# Substitutions in a nanobody directed at YyaQ

The nanobody covered a largely helical surface of the bacterial protein YyaQ, where aliphatic side chains lay among acidic residues and glutamines. All structures and binding effects described here came from computational prediction, with none measured in a laboratory.

Target sequence: MNQREFLLTHAANQYGISPEYLWEKLPSYAVLRHNNVRAKWFALIANVPKIKLGLKGEGNVEIANFKCIPELVGVLRQDKNILPAYHMNKEHWITVVLDNGIPDDELCQFQLMEESYRLTER

Starting nanobody sequence: QVQLQESGGGLVQAGGSLRLSCAASGHNISYYTIGWFRQAPGKEREFVGAINWYFGSTSYADSVKDRFTISRDNAKNTVYLEMNNLKPEDTAVYYCAAGIGLLSGVRFAERVDYWGQGTQVTVSS

Structure prediction before any mutation:
Amino acid sequence: MNQREFLLTHAANQYGISPEYLWEKLPSYAVLRHNNVRAKWFALIANVPKIKLGLKGEGNVEIANFKCIPELVGVLRQDKNILPAYHMNKEHWITVVLDNGIPDDELCQFQLMEESYRLTER
Amino acid sequence: QVQLQESGGGLVQAGGSLRLSCAASGHNISYYTIGWFRQAPGKEREFVGAINWYFGSTSYADSVKDRFTISRDNAKNTVYLEMNNLKPEDTAVYYCAAGIGLLSGVRFAERVDYWGQGTQVTVSS
Repeated sequence: MNQREFLLTHAANQYGISPEYLWEKLPSYAVLRHNNVRAKWFALIANVPKIKLGLKGEGNVEIANFKCIPELVGVLRQDKNILPAYHMNKEHWITVVLDNGIPDDELCQFQLMEESYRLTER
Repeated sequence: QVQLQESGGGLVQAGGSLRLSCAASGHNISYYTIGWFRQAPGKEREFVGAINWYFGSTSYADSVKDRFTISRDNAKNTVYLEMNNLKPEDTAVYYCAAGIGLLSGVRFAERVDYWGQGTQVTVSS
């Protein structure tokens, strides 16, 4: 199971949330958002060219964007696999590279998606 | 700068319990993962377990998972290692360690920024 599938399965099991694909032009862009009235996003999973992220090498890489409190954004970005948010407000979001540099169990243990879910629930 | 001071080591009989303390001081300690490593004579230092200060999440080496518990006291800036059902093979110098960010297991061992001086735990049979 790749890390995209891991995160999507986790969201379905823990929150009852399925991905939405909002752009025909960007078919890899999977939005996870609350099924409440405000319907805020808590994650974006996407396949993105490495050059758009400032990464070396050809081709694309899978990423996940999560909301994070501003005080932790700088701390989290000291991990080489955590980048300034792509397409999101860089003060409140982070981009996680899904290339197994951060193992699946650490993604869950560090509660990045759960924290984003809590921060966006209101 | 982070400084780490271990305490609580000593001699204990097999099957017994012991609690180690790691008092942490320094700037922005809440941004760190704090953990424990141990080193028996002639062996490499090995990961025991860790706690991420902000999230409170813990991780443990398989060899200790059901016997050891890590907790923190925010008011005292102290991390505890509660060791239960101790075995002679747990005999080692135990080191407190700190690394910035989200770290566990092998990744934590590679990214430790600060080490304590160590405290001896001896488990007699």

Numbering is sequential along each chain, and residues belong to the binder unless assigned to the target. Initially, Y31 in CDR1 and Y54 and F55 in CDR2 gathered around target L72. In CDR3, L102 lay against target L76, F110 and L112, S104 hydrogen-bonded to target E106, and R107 formed salt bridges with target D79 and E106.

## 1. L103I, F108N and A109P

The binder bearing L103I, F108N and A109P, all in CDR3, was predicted to bind better than the starting nanobody and became the working design. L103 had only grazed target F110, whereas I103 made a backbone hydrogen bond to target E106. Positions 108 and 109 had no persistent contact before or after.

Elsewhere, Y31 gained packing against target E71, and Y54 against target E115. F55 exchanged target L72 for L112, while L102 lost target F110 and L112. The benefit may have come from this broader resettling, and no single substitution could be credited.

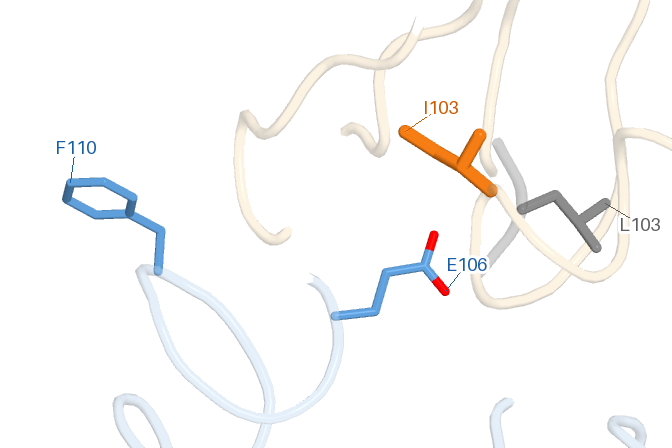
L103I, with the old side chain in gray, the new one in orange and target E106 and F110 in blue. Each close-up shows one of several predicted models, with close polar atoms joined by dashes; the text counts only contacts that most of the models share.

## 2. Y54R and I103V

Together, Y54R and I103V made predicted binding far weaker, and neither was kept. Y54 had rested against target I69, L72 and E115 and hydrogen-bonded to that glutamate, a mixed site suited to a ring with a polar tip. The I103 backbone had bonded to target E106. The variant could not be placed reliably, leaving its contacts unknown.

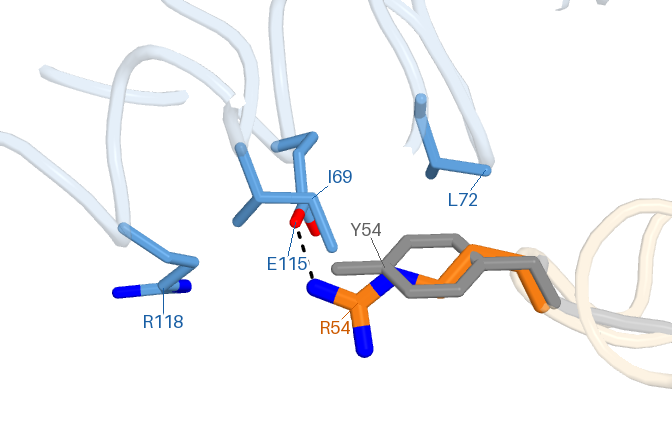
Y54R beside target I69, L72, E115 and R118.

## 3. Y54R, G101P and L102T

In the mutant with Y54R, G101P and L102T, computed binding was roughly preserved, and the working design stood. R54 kept target I69, lost target L72 and formed a salt bridge with target E115. In CDR3, G101 had brushed target V75, whereas P101 met target E106, F110 and Q111. T102 retained target L76 and traded target I102 for I82 and L112.

The binder shifted, bringing A50 and N52 to target F110 and N52 to target Q111, while Y31 and F55 lost some packing. Gains and losses apparently balanced, so arginine at 54 was tolerable in this setting.

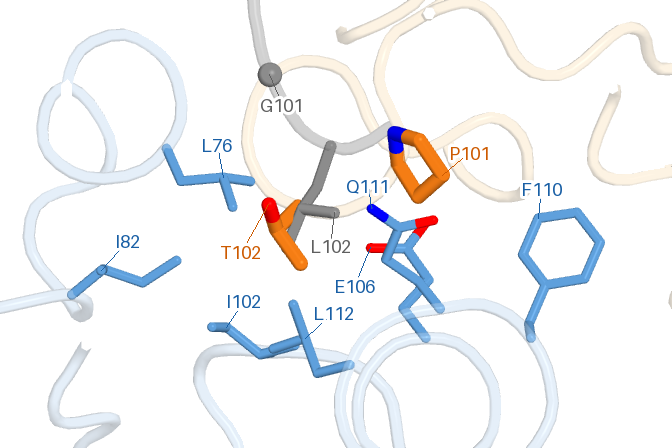
L102T and G101P among target L76, I82, I102, E106, F110, Q111 and L112.

## 4. Y54F, G101S and S104T

The binder carrying Y54F, G101S and S104T was predicted to bind far worse than the working design and was set aside. Phenylalanine lacked the hydroxyl with which Y54 could bond to target E115. S104 had touched target P103 and bonded to target E106 through both backbone and side chain. Added bulk there, or at G101 beside target V75, may have crowded CDR3, but no dependable pose emerged to show this.

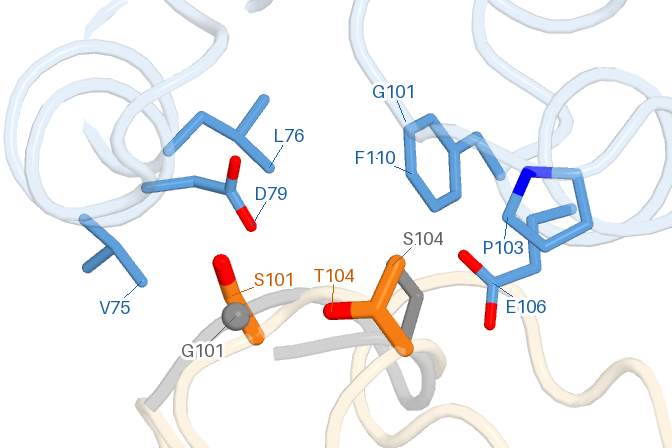
S104T and G101S near target V75, L76, P103 and E106.

## 5. F55I, S104Y and R111Q

Put simply, F55I, S104Y and R111Q greatly loosened modelled binding, and they were dropped. F55 had spread across target F110, Q111, L112 and E115, while R111 in CDR3 had only skimmed target Q78. The new arrangement was uncertain. Isoleucine plausibly covered less surface than the ring, and tyrosine may have been too large for serine's place beside target E106.

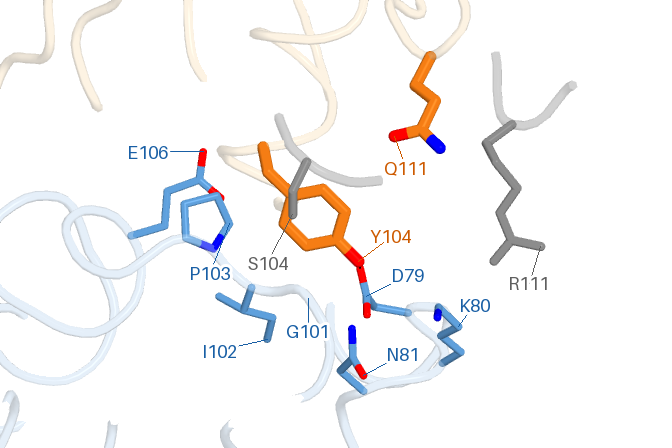
S104Y and R111Q with target D79, K80, P103 and E106.

## 6. Y54H and G105N

With Y54H and G105N, predicted binding was about the same, and the working design was retained. H54 still lay against target L72 and E115 and hydrogen-bonded to the latter, although it lost target I69. Histidine, also a polar ring, seemed to reproduce much of tyrosine's role. In CDR3, N105 lightly touched target D79 where glycine had no lasting contact. Elsewhere, F55 lost target L112.

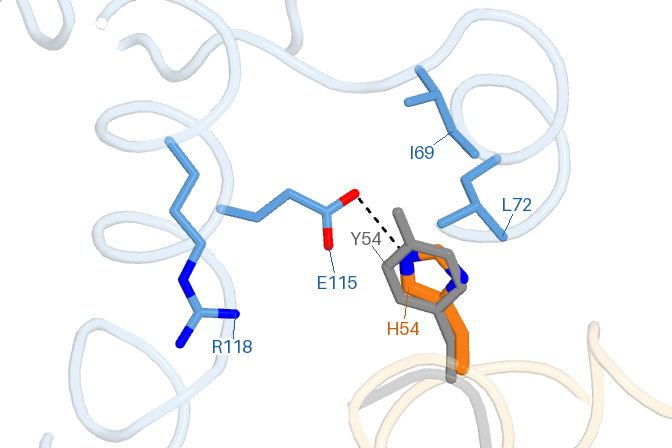
Y54H alongside target I69, L72, E115 and R118.

## 7. Y54K, F55L and I103V

The binder bearing Y54K, F55L and I103V was expected to bind far less well and was discarded. It lost the adjacent CDR2 rings that had covered target I69, L72, F110 and L112, and it took no well-defined position. Lysine could in principle pair with target E115, but complementary charge was evidently insufficient in this combination. I103V, shared with round 2, may also have contributed.

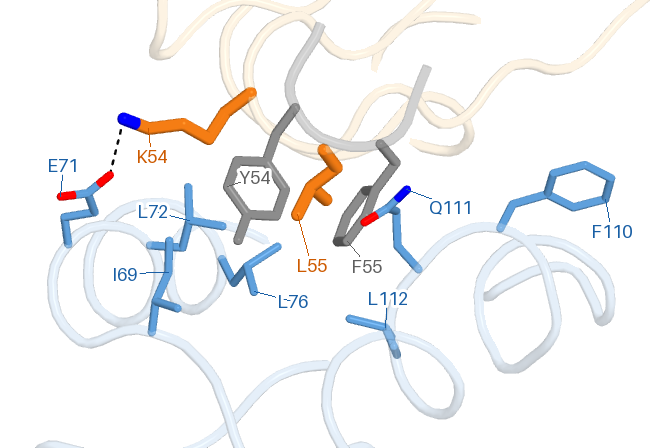
F55L and Y54K near target I69, L72, F110, Q111 and L112.

## 8. Y54M and S57T

The CDR2 substitutions Y54M and S57T made computed binding much weaker and were not adopted. Methionine could offer nonpolar packing but could hardly replace the hydrogen bond from Y54 to target E115. S57 had nestled against target Q111 and bonded to it, a fit that threonine's extra methyl group might disturb. Without a trustworthy pose, both explanations remained inferences.

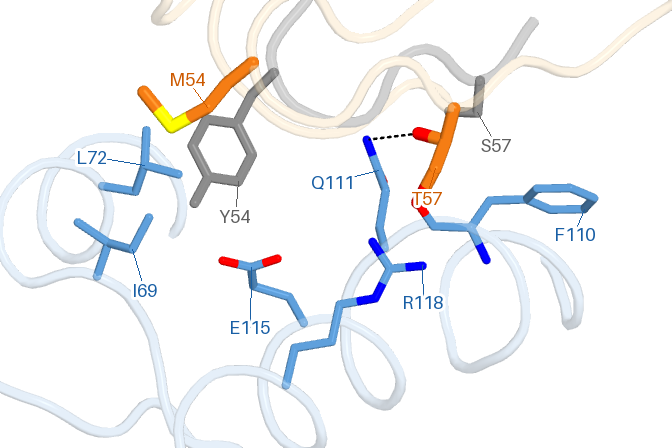
Y54M and S57T beside target I69, L72, Q111 and E115.

## 9. F55L and I100G

In the F55L and I100G mutant, predicted binding was enhanced, and this became the working design. L55 kept target Q111 and reached target L72, giving up target F110, L112 and E115. In CDR3, I100 had pressed against target V75, whereas G100 only grazed target V75 and Q78.

Neighbouring G101, however, gained a backbone-to-backbone hydrogen bond with target V75. Y32 also settled against that valine, and Y31 reached target I69. Removing the branched side chain at 100 may have let the loop approach more closely, although the substitutions were not tested separately.

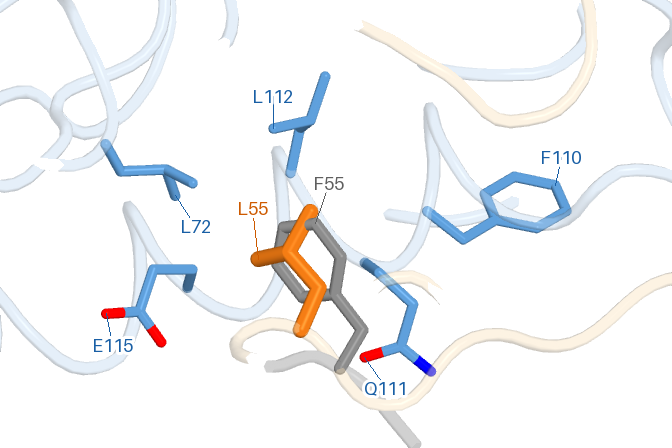
F55L among target L72, F110, Q111, L112 and E115.

## 10. N28I, Y31L and L102N

The binder with N28I, Y31L and L102N was predicted to bind far worse than the new working design and was not kept. In CDR1, N28 had scarcely met target E71, but Y31 had covered target I69, E71, L72 and V75. L102 had sat among target L76, I82, I102 and L112, with its backbone bonded to target D79. No reliable complex was obtained. Losing the broad ring and putting an amide among aliphatic side chains were both plausible costs.

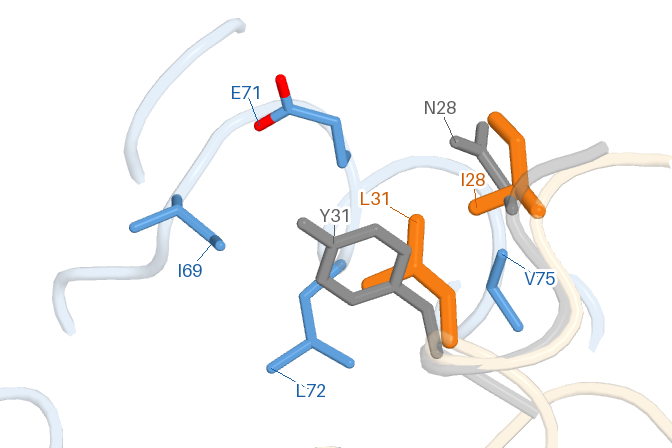
Y31L and N28I, overlaid on the earlier design's pose, with target I69, E71, L72 and V75.

## 11. Y54N, G101Y and D113S

Introducing Y54N, G101Y and D113S sharply reduced modelled binding, so the working design stayed. Asparagine was probably too short to span target I69, L72 and E115 as Y54 had. Tyrosine at 101 may have obstructed the close backbone approach to target V75, while D113 in CDR3 had made only a glancing contact with target Q78. The variant's own contacts were unresolved.

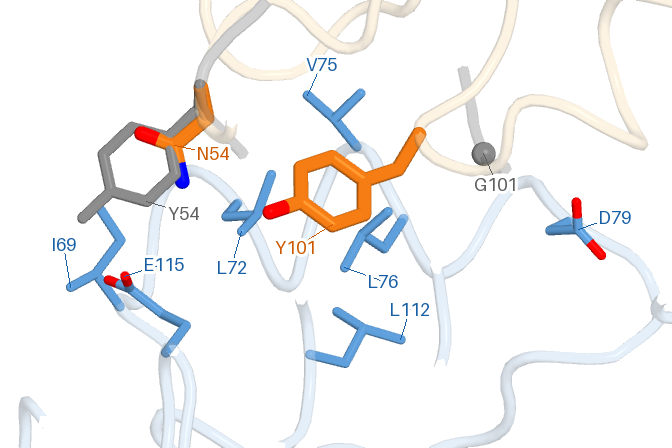
G101Y and Y54N, superposed on the earlier design's pose, near target I69, L72, V75 and E115.

## 12. N28D and Y32A

In the CDR1 mutant with N28D and Y32A, predicted binding was greatly diminished, and the pair was rejected. Alanine removed the ring that had leaned on target V75. Aspartate added a negative charge at a position near target E71, where repulsion was possible. Either might explain the loss, but the binder's placement was too uncertain to distinguish them.

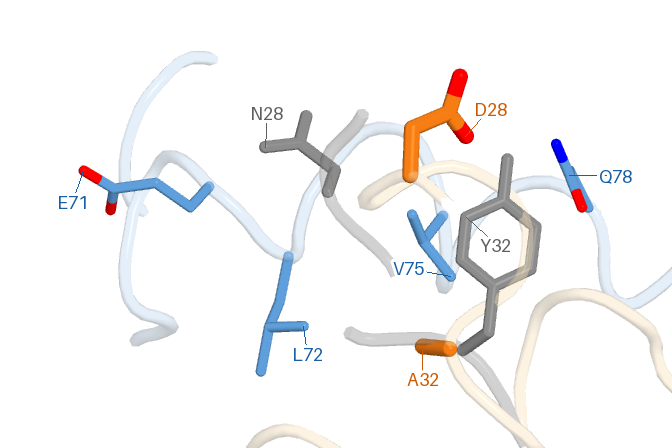
Y32A and N28D beside target E71, L72, V75 and Q78.

## 13. N28G, Y31F and Y54F

The binder carrying N28G, Y31F and Y54F was computed to bind far worse and went no further. Both rings that had flanked target I69 and L72 remained, stripped of their hydroxyls, yet no convincing pose resulted. As in round 4, losing the hydrogen bond to target E115 was a candidate cause. The Y31 hydroxyl, or added CDR1 flexibility from glycine, could also have mattered.

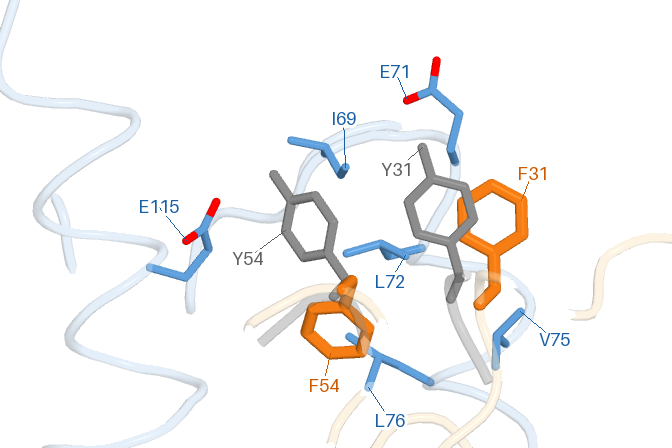
Y31F and Y54F with target I69, E71, L72, V75 and E115.

## 14. W53L, L55F and V106L

Together, W53L, L55F and V106L made predicted binding far tighter, and all entered the working design. The restored F55 kept leucine's contacts with target L72 and Q111 and added target L112 and E115. The G100 backbone also gained a hydrogen bond to target Q78.

The larger ring probably filled this site more fully, suggesting that round 9 had improved despite F55L. Neither position 53 in CDR2 nor 106 in CDR3 contacted the target consistently before or after, but indirect effects on loop shape could not be excluded.

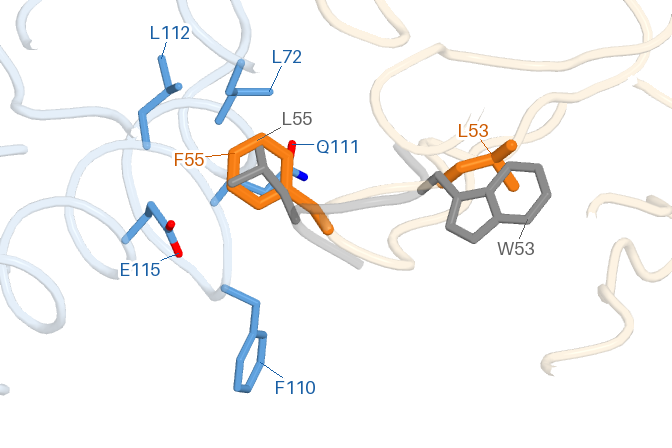
L55F and W53L with target L72, F110, Q111, L112 and E115.

## 15. N28Y, G101R and D113S

With N28Y, G101R and D113S, expected binding fell steeply, and the working design was unchanged. N28 had by then packed against target E71, G101 had held its backbone bond to target V75, and D113 had only brushed target Q78. The variant could not be positioned with confidence. Bulk at 101 was again a possible cause, although D113S was also shared with round 11.

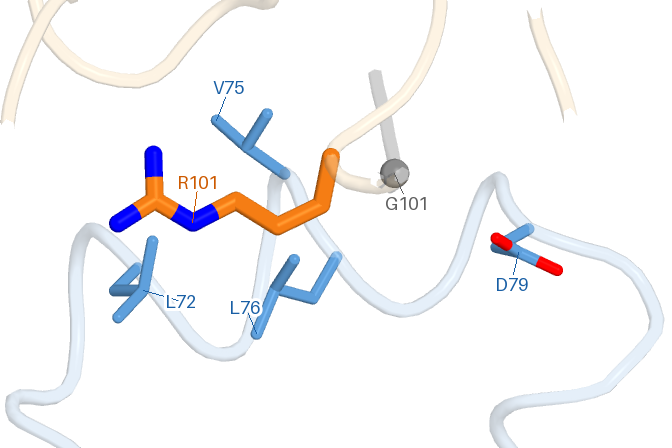
G101R, laid onto the earlier design's pose, near target L72, V75, L76 and D79.

## The resulting design

The best design came from round 14 and carried W53L, I100G, L103I, V106L, F108N and A109P, with position 55 back to phenylalanine. It was predicted to bind far better than the starting nanobody, and its interface was modelled with moderate confidence.

Final sequence: QVQLQESGGGLVQAGGSLRLSCAASGHNISYYTIGWFRQAPGKEREFVGAINLYFGSTSYADSVKDRFTISRDNAKNTVYLEMNNLKPEDTAVYYCAAGGGLISGLRNPERVDYWGQGTQVTVSS

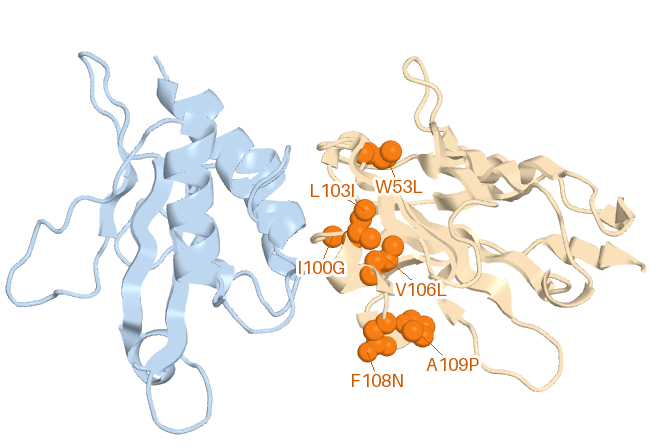
The whole final complex, with the target in pale blue, the binder in pale orange and side chains that differ from the start as orange spheres.

## What the predictions favored

Because substitutions always came in groups, preferences at individual positions were inferred. The predictions favored aromatic cover for target I69, L72, V75 and L112, supplied by Y31, Y32, Y54 and F55. Position 54 suited a ring able to hydrogen-bond to target E115, although histidine and arginine each replaced tyrosine without clear cost in one combination.

In CDR3, they favored glycines at 100 and 101, whose backbones bonded to target Q78 and V75, and leucine at 102 among target L76, I82, I102 and L112. Small serines at 57 and 104 suited hydrogen bonding to target Q111 and E106.

The predictions argued against combinations that removed the CDR1 rings, made position 54 nonpolar, enlarged either serine, or placed asparagine at 102. They also disfavored most side chains tried at 101, where proline alone was tolerated, in a shifted pose.